User: How can a nanobody grip a site where greasy side chains and acidic ones lie close together, across strands and loops? The target is a peptidase S24/S26A/S26B/S26C domain-containing protein from Weeksellaceae.

Target sequence: MIKDKETVFFAKVSGDSLSGIGIFDGNLLVIQKGMLPVENDIIVVFLNDEYYVKKYKPSYKRNSSELKEIRLKSENPAYNDLYADENSEFFYWGLVTSNINIFR

Starting nanobody: QVQLQESGGGLVQAGGSLRLSCTASGRTYIISSMGWFRQAPGKEREFVATVTWVGGSTDYADSVKGRFTISRDNAKNTVYLQMNSLKPEDTAVYYCAASRRLRSTRPENYDYWGQGTQVTVSS

Structure prediction before any mutation:
């Protein structure tokens, strides 16, 4: 479902780190820009020189709104989670709203 | 790349309030955090406040904690600094800054800077 009133983008998946939720190599992602993510959204992010598609898992200091770090969770047990902290070059690019399987 | 434009500075009496604004334009999607720094005559530029763009986490210098509040408006690519209970020692040029890093209080970690806006607090 497309909710962004301004821009929607398409990107081809490379790799299988989200295969546990049905996103496979060669799939086409529908990405909505202009919306901030909430926990558990699938997002496109830039971390340190690479773009990733991961599940968004922010972590806060106890009893605080101060961000401790952002965990970028894989949905494939063969892959480790990534973490963004104060030393990371990090930016959120867009929200994955749909996944398209193209058979031909 | 990214341009920052501050506004809202001025002259105010001690105990008063001001609200500073900073609007980002250009390639704003690469911004991970924004903040405010200040520089008084004859002093080094010092950290005031920062907010992470995603997540909204805030941090403040001890000297302003409890009096200043940083906030963001994502639709306008703007951050605000609400300054309450102003003191003469808050007199400085206030600079908006933006970083590609998730969070930092160190000025060398900020990639983009505004031109600054003067805040003068009279006794």
């Amino acid at each position: 479902m497309i909710k962004d009133k301004e821009t929607v983008f398409f990107a081809k998946v490379s790799g299988d780190s989200l295969s546990g939720i049905g996103i496979f190599d060669g799939n086409l992602l529908v990405i909505q820009k202009g919306m901030l993510p909430v926990e558990n959204d699938i997002i496109v992010v830039f971390l340190n020189d690479e773009y990733y598609v991961k599940k968004y898992k922010p972590s806060y200091k106890r009893n605080s709104s101060e961000l401790k770090e952002i965990r970028l969770k894989s949905e494939n047990p063969a892959y480790n989670d990534l973490y963004a902290d104060e030393n990371s070059e990090f930016f959120y690019w867009g929200l994955v709203t749909s996944n398209i399987n193209i058979f031909r | 790349q990214v341009q920052l434009q501050e506004s809202g500075g001025g002259l105010v009496q001690a105990g008063g309030s001001l609200r500073l604004s900073c609007t980002a334009s250009g390639r704003t999607y690469i911004i991970s955090s924004m903040g405010w720094f200040r520089q008084a005559p004859g002093k080094e530029r010092e950290f005031v406040a920062t907010v992470t763009w995603v997540g909204g986490s805030t941090d403040y210098a001890d000297s302003v904690k409890g009096r200043f509040t940083i906030s963001r408006d994502n639709a306008k690519n703007t951050v605000y600094l609400q300054m309450n209970s102003l003191k003469p020692e808050d007199t400085a040029v206030y600079y908006c800054a933006a970083s590609r890093r998730l969070r930092s209080t160190r000025p060398e970690n900020y990639d983009y800077w505004g031109q600054g806006t003067q805040v003068t607090v009279s006794s």

Advisor: It has to cover nonpolar surface without stranding charges away from water or a partner. Every structure and binding effect here is inferred by computation, not observed. Numbering runs sequentially along each chain, without an antibody scheme, and substitutions are always in the binder.

User: What happens with T52S in CDR2 and R100T in CDR3?

Advisor: The mutant is expected to be a weaker binder than the start. It loses a methyl group and a positive charge, but neither design can be placed reliably on the target, so contacts offer no explanation.

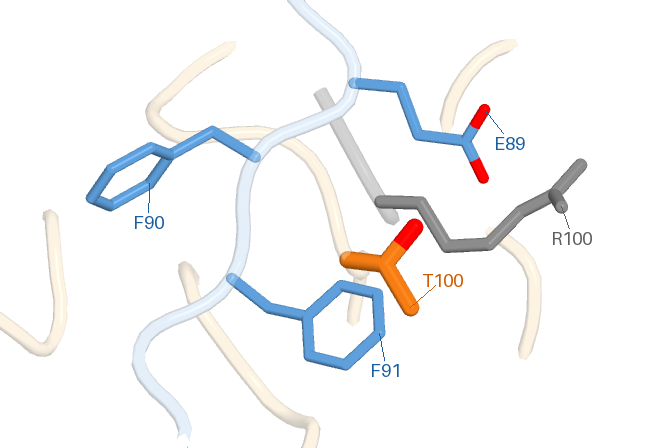
R100T near target Glu89, Phe90 and Phe91, with the old side chain gray, the new one orange and target residues blue. In every panel, a dashed line is a polar contact in that particular model; the discussion ignores those that don't recur across predictions.

User: And S57R in CDR2 with L102N in CDR3?

Advisor: This pair is expected to reduce affinity. It adds a charge and makes a greasy side chain polar, but the binding position remains uncertain, as does the cause. The start stays the working design.

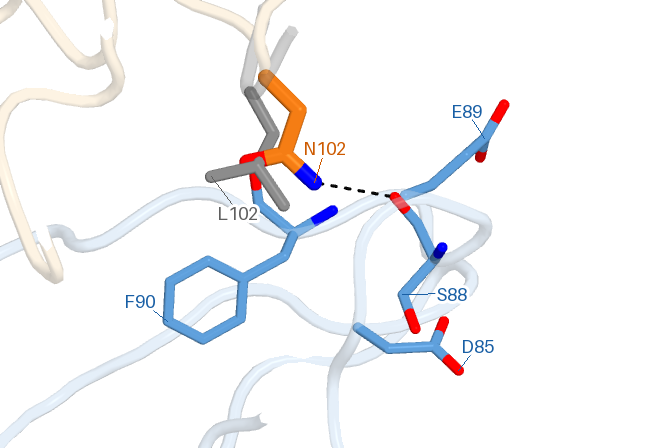
L102N near target Asp85, Ser88, Glu89 and Phe90, with the old binder overlaid on the new pose.

User: What about G55T in CDR2 and R103F in CDR3?

Advisor: The modelled interaction gets much stronger, and a credible complex appears. Binder Thr55 rests against target Leu67 and Ile70, while binder Phe103 lies against target Leu67, Lys68, Asp85 and Glu86. Both plausibly help cover the leucine, though their contributions cannot be separated. This becomes the working design.

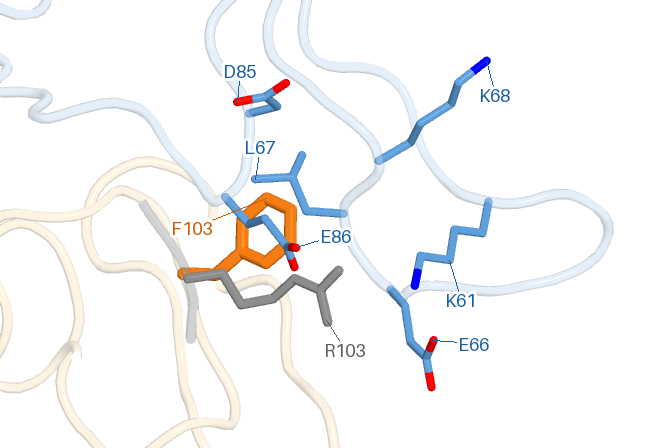
R103F among target Lys61, Glu66, Leu67, Lys68, Asp85 and Glu86.

User: How does V54I in CDR2 with R101S in CDR3 compare?

Advisor: It comes out behind in the prediction. Isoleucine meets the same target residues as valine: Pro37, Tyr56, Phe90 and Tyr92. Serine, like arginine, only grazes the target's loop around Glu86, but lacks a charge to complement it. Binder Thr55 also leaves target Ile70, and binder Arg100 stops packing against target Glu89.

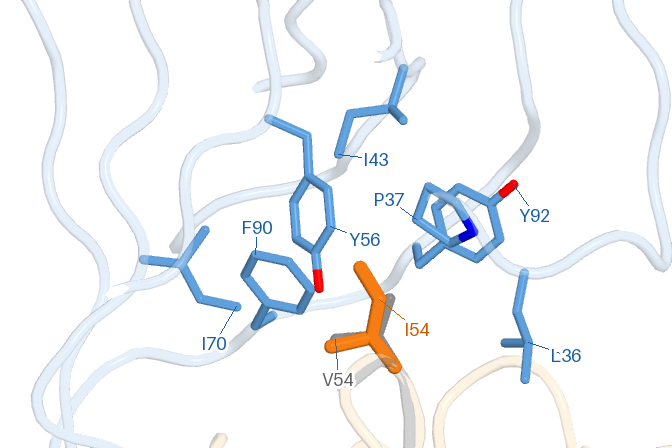
V54I among target Leu36, Pro37, Ile43, Tyr56, Ile70, Phe90 and Tyr92.

User: What do I30S and S32G do in CDR1?

Advisor: They are expected to enhance affinity, and both are carried forward. Binder Ser30 settles against target Phe91, which isoleucine only brushed. Glycine gives up serine's hydrogen bond to the target's Phe90 backbone, but binder Arg101 gains hydrogen bonds to target Asn87 and the Glu86 backbone. Smaller side chains may let the loops seat better.

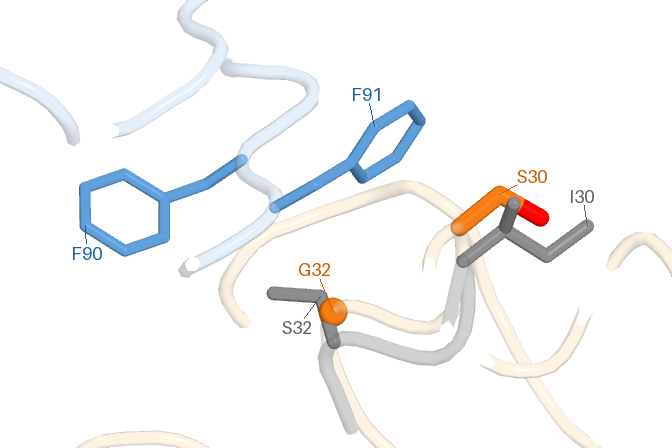
S32G and I30S beside target Phe90 and Phe91.

User: And W53M with S57E, both in CDR2?

Advisor: The mutant is far less likely to bind, by the model, and has no dependable placement. Binder Trp53 only skimmed target Leu36, but may support its own loop. Binder Ser57 lay against target Leu67, where glutamate could be repelled by neighboring target Glu66.

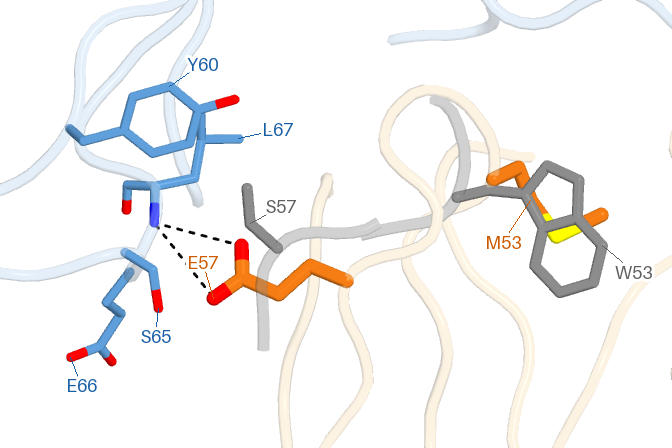
S57E and W53M, with target Tyr60, Ser65, Glu66 and Leu67.

User: What about R100N and F103I in CDR3?

Advisor: The modelled interaction gets weaker. Asparagine keeps the backbone hydrogen bond to target Phe90, but loses arginine's salt bridge to target Glu89 and its packing there and on Phe91. Isoleucine retains only target Glu86 among the ring's partners. New contacts from binder Tyr29 to target Phe91 and Trp93 apparently cannot compensate.

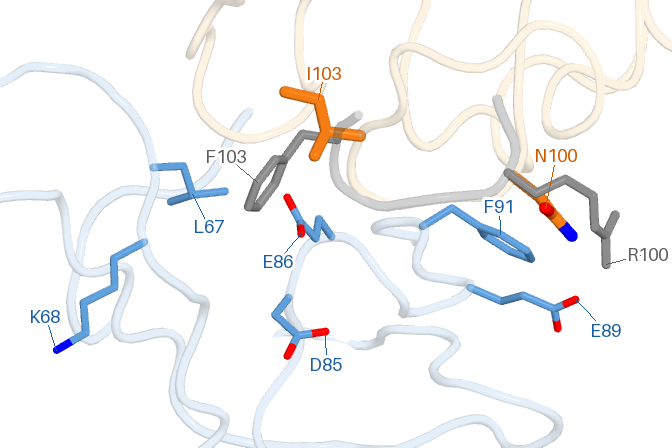
R100N and F103I, with target Leu67, Lys68, Asp85, Glu86, Glu89 and Phe91.

User: And T55V with F103V?

Advisor: A large reduction in affinity is expected. Binder Val55, lacking threonine's hydroxyl, keeps target Leu67 but trades Tyr56 and Ile70 for Tyr60. Binder Val103 reaches only target Glu86, suggesting it is too short to replace the ring. Binder Ser57 gains hydrogen bonds to the target backbone, while binder Arg101 loses one.

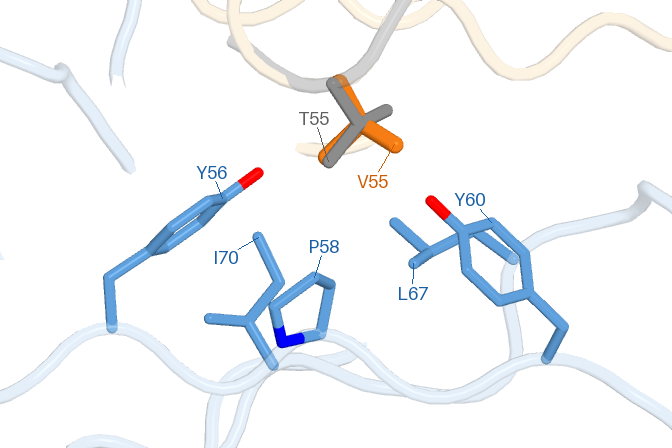
T55V among target Tyr56, Pro58, Tyr60, Leu67 and Ile70.

User: How about Y29I and I31Y in CDR1?

Advisor: This mutant comes out ahead in the prediction and becomes the working design. Before and after, both positions merely skim the target around Phe91. The benefit may be indirect, through loop shape: binder Gly32 now makes a backbone-to-backbone hydrogen bond with target Phe90. Binder Phe103 does lose contact with target Lys68.

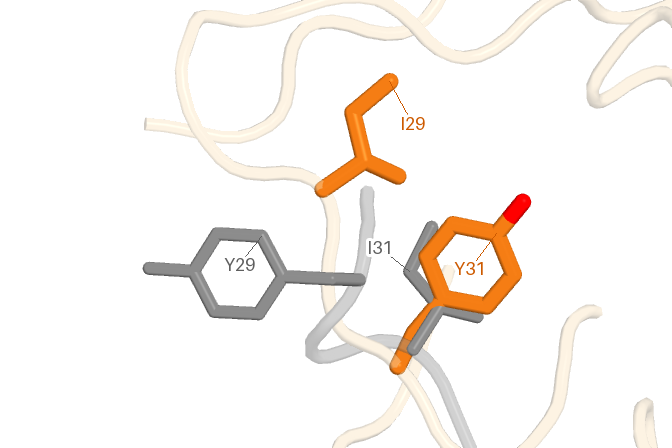
I31Y and Y29I, with no target residue near enough to draw.

User: What comes of G32D with R100Y?

Advisor: It is expected to be a much weaker binder. Aspartate touches target Phe90 but loses glycine's backbone hydrogen bond. Tyrosine keeps its own backbone bond to that residue, yet forfeits the salt bridge to target Glu89. Adding an acid while removing a base probably suits this acidic stretch poorly.

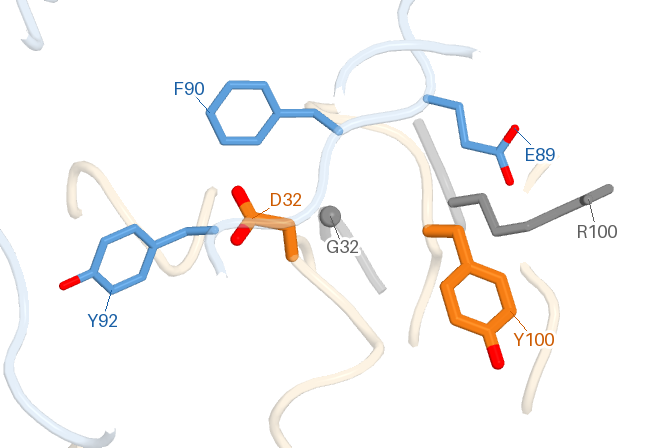
R100Y and G32D, with target Glu89, Phe90 and Tyr92.

User: And R101T with F103M?

Advisor: Predicted affinity falls sharply, and the model cannot settle on a complex. Binder Arg101 had hydrogen-bonded to the target's Glu86 backbone, and binder Phe103 covered target Leu67, Asp85 and Glu86. Threonine lacks the reach and charge, methionine the flat, rigid face; either could matter.

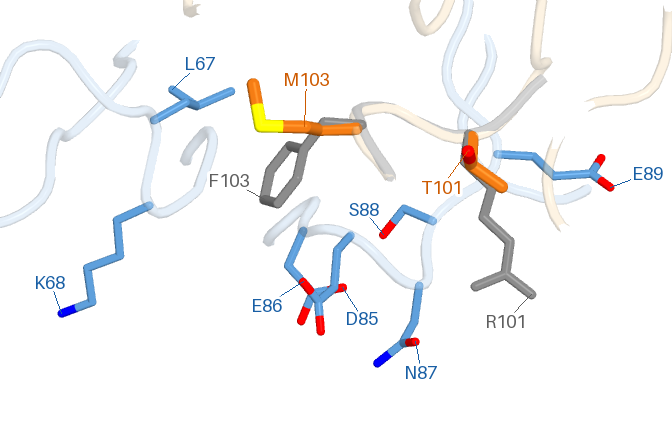
F103M and R101T overlaid on the earlier design's pose, with target Leu67, Lys68 and Asp85 through Glu89.

User: What about S30T with L102F?

Advisor: This falls far behind in the prediction, with no trustworthy docking. Binder Leu102 had nestled among target Leu67, Ile70, Ala84, Asp85 and Phe90, its backbone bonded to that of target Ser88. A ring may not fit there, though threonine's added methyl could also disturb the contact with target Phe91.

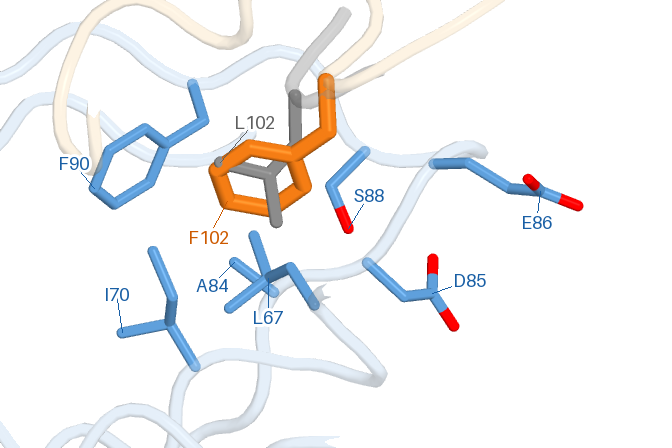
L102F among target Leu67, Ile70, Ala84, Asp85, Glu86, Ser88 and Phe90.

User: And T52D with F103L?

Advisor: Binding becomes much less likely, by the model, and the placement turns unreliable. Both original side chains touched target Leu67. Aspartate would put a charge against that greasy surface, and leucine may cover it less well than a ring.

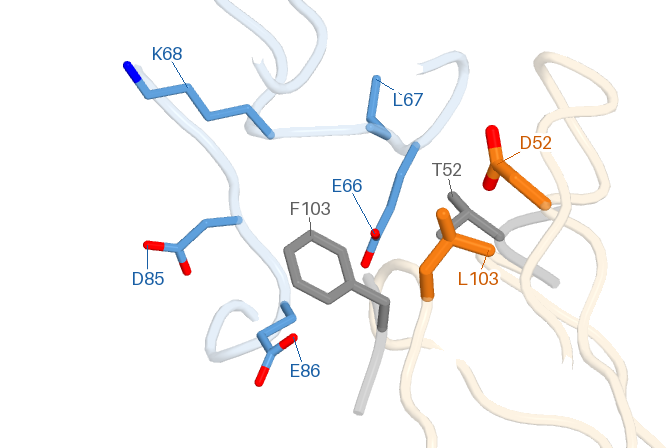
F103L and T52D, with target Glu66, Leu67, Lys68, Asp85 and Glu86.

User: How does G32E with R100G fare?

Advisor: The pair is expected to reduce affinity. Binder Glu32 touches target Phe90 and hydrogen-bonds to the Tyr92 backbone, but glycine's bond to Phe90 disappears. Binder Gly100 keeps its backbone bond without the salt bridge to target Glu89. Added CDR2 contacts apparently do not repay these losses.

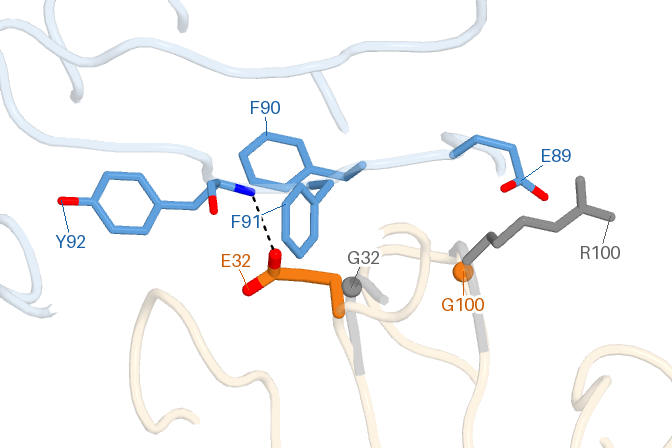
R100G and G32E, with target Glu89, Phe90, Phe91 and Tyr92.

User: What about V54F and T55L?

Advisor: The modelled interaction gets far weaker. Binder Phe54 keeps target Pro37, Phe90 and Tyr92 but loses Tyr56, which binder Leu55 picks up. Binder Thr52 and Ser57 stop packing against target Leu67, and framework Asn74 loses its hydrogen bond to the target's Gly34 backbone. The added bulk seems to displace CDR2.

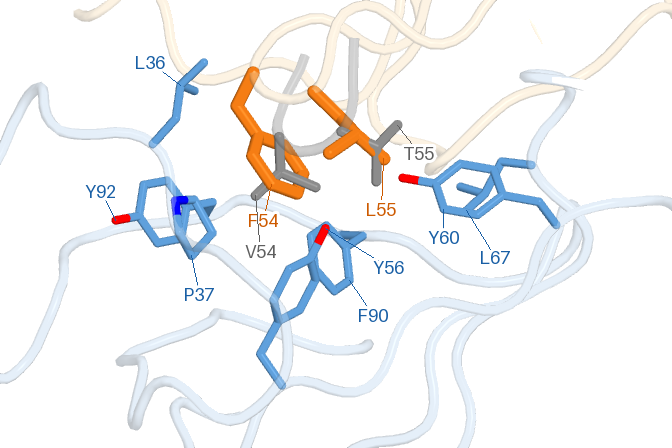
V54F and T55L, with target Leu36, Pro37, Tyr56, Tyr60, Leu67, Phe90 and Tyr92.

User: And R101H with F103D?

Advisor: The mutant is expected to bind far more weakly, and no convincing complex emerges. Histidine is shorter than arginine and mostly neutral, so it may miss the target's Glu86 backbone. Aspartate replaces the ring with a negative charge beside target Asp85 and Glu86, probably inviting repulsion.

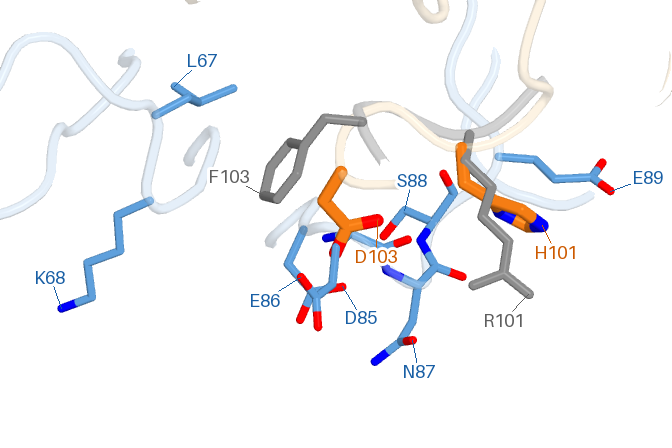
R101H and F103D overlaid on the earlier design's pose, with target Leu67, Lys68 and Asp85 through Glu89.

User: What do I29T in CDR1 and D59E in CDR2 do?

Advisor: Predicted affinity is about the same, and the working design stays. The longer binder Glu59 reaches target Lys61 for a salt bridge, but remains beside the like-charged target Glu66. Binder Thr29 meets target Trp93, while binder Ser30 loses target Phe91. Gains and losses may cancel.

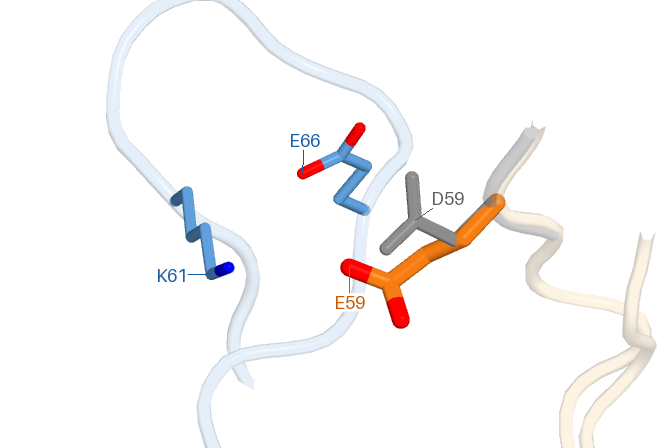
D59E with target Lys61 and Glu66.

User: And G32A with T58S in CDR2?

Advisor: It comes out behind in the prediction. Alanine touches target Phe90 but loses the backbone hydrogen bond, so even a methyl may shift the loop. Binder Arg101 also loses its bond to target Glu86. Binder position 58 only grazes the target near Glu66 either way.

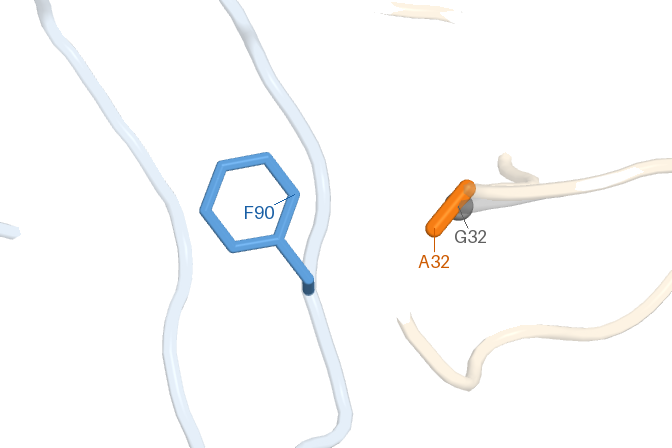
G32A beside target Phe90.

User: What about S57M with L102W?

Advisor: The mutant is expected to be a much weaker binder, and its position on the target is unresolved. Both substitutions enlarge side chains that touched target Leu67. Tryptophan may overfill leucine's niche, though methionine could share the blame.

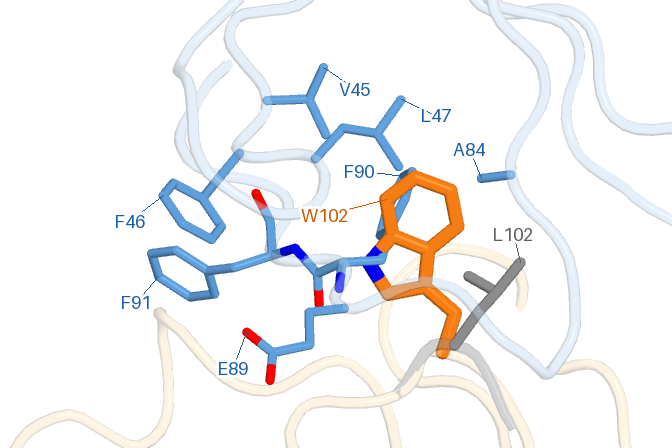
L102W overlaid on the earlier design's pose, with target Val45, Phe46, Leu47, Ala84, Glu89, Phe90 and Phe91.

User: Which design is best overall, and what does this target want?

Advisor: The design carrying Y29I, I30S, I31Y, S32G, G55T and R103F is far ahead of the start in the prediction, with a confidently modelled interface.

Its sequence: QVQLQESGGGLVQAGGSLRLSCTASGRTISYGSMGWFRQAPGKEREFVATVTWVTGSTDYADSVKGRFTISRDNAKNTVYLQMNSLKPEDTAVYYCAASRRLFSTRPENYDYWGQGTQVTVSS

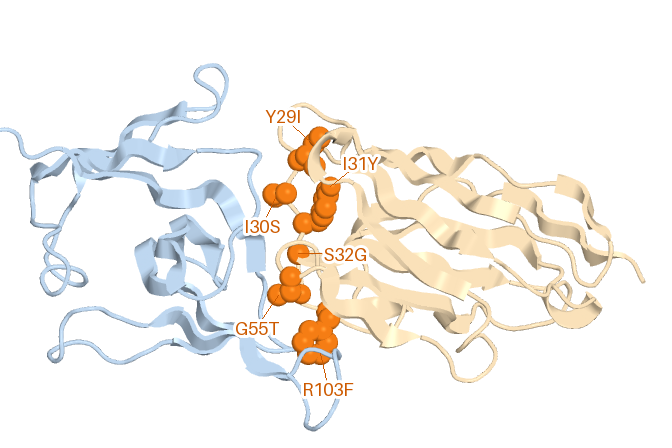
The whole final complex, target pale blue and binder pale orange, with side chains that differ from the start as orange spheres.

Advisor: Substitutions came in pairs, so individual preferences are inferences. In CDR3, the predictions favor Leu102 in the target's mostly nonpolar niche and Phe103 across target Leu67, Asp85 and Glu86. They favor long, positive side chains alongside: binder Arg100 pairs with target Glu89, and binder Arg101 bonds to the target's Glu86 backbone.

In CDR2, they favor compact, uncharged residues: Val54 against target Pro37, Tyr56, Phe90 and Tyr92, and Thr52, Thr55 and Ser57 around target Leu67. In CDR1, they favor small Ser30 against target Phe91, and Gly32, which joins binder Arg100 in bonding to the target's Phe90 backbone. Framework Asn74 adds contacts with target Gly34 and Leu36.

The predictions disfavor extra bulk at binder positions 54 and 102, acids at 32, 52, 57 and 103, and giving up either of those arginines or the ring at 103.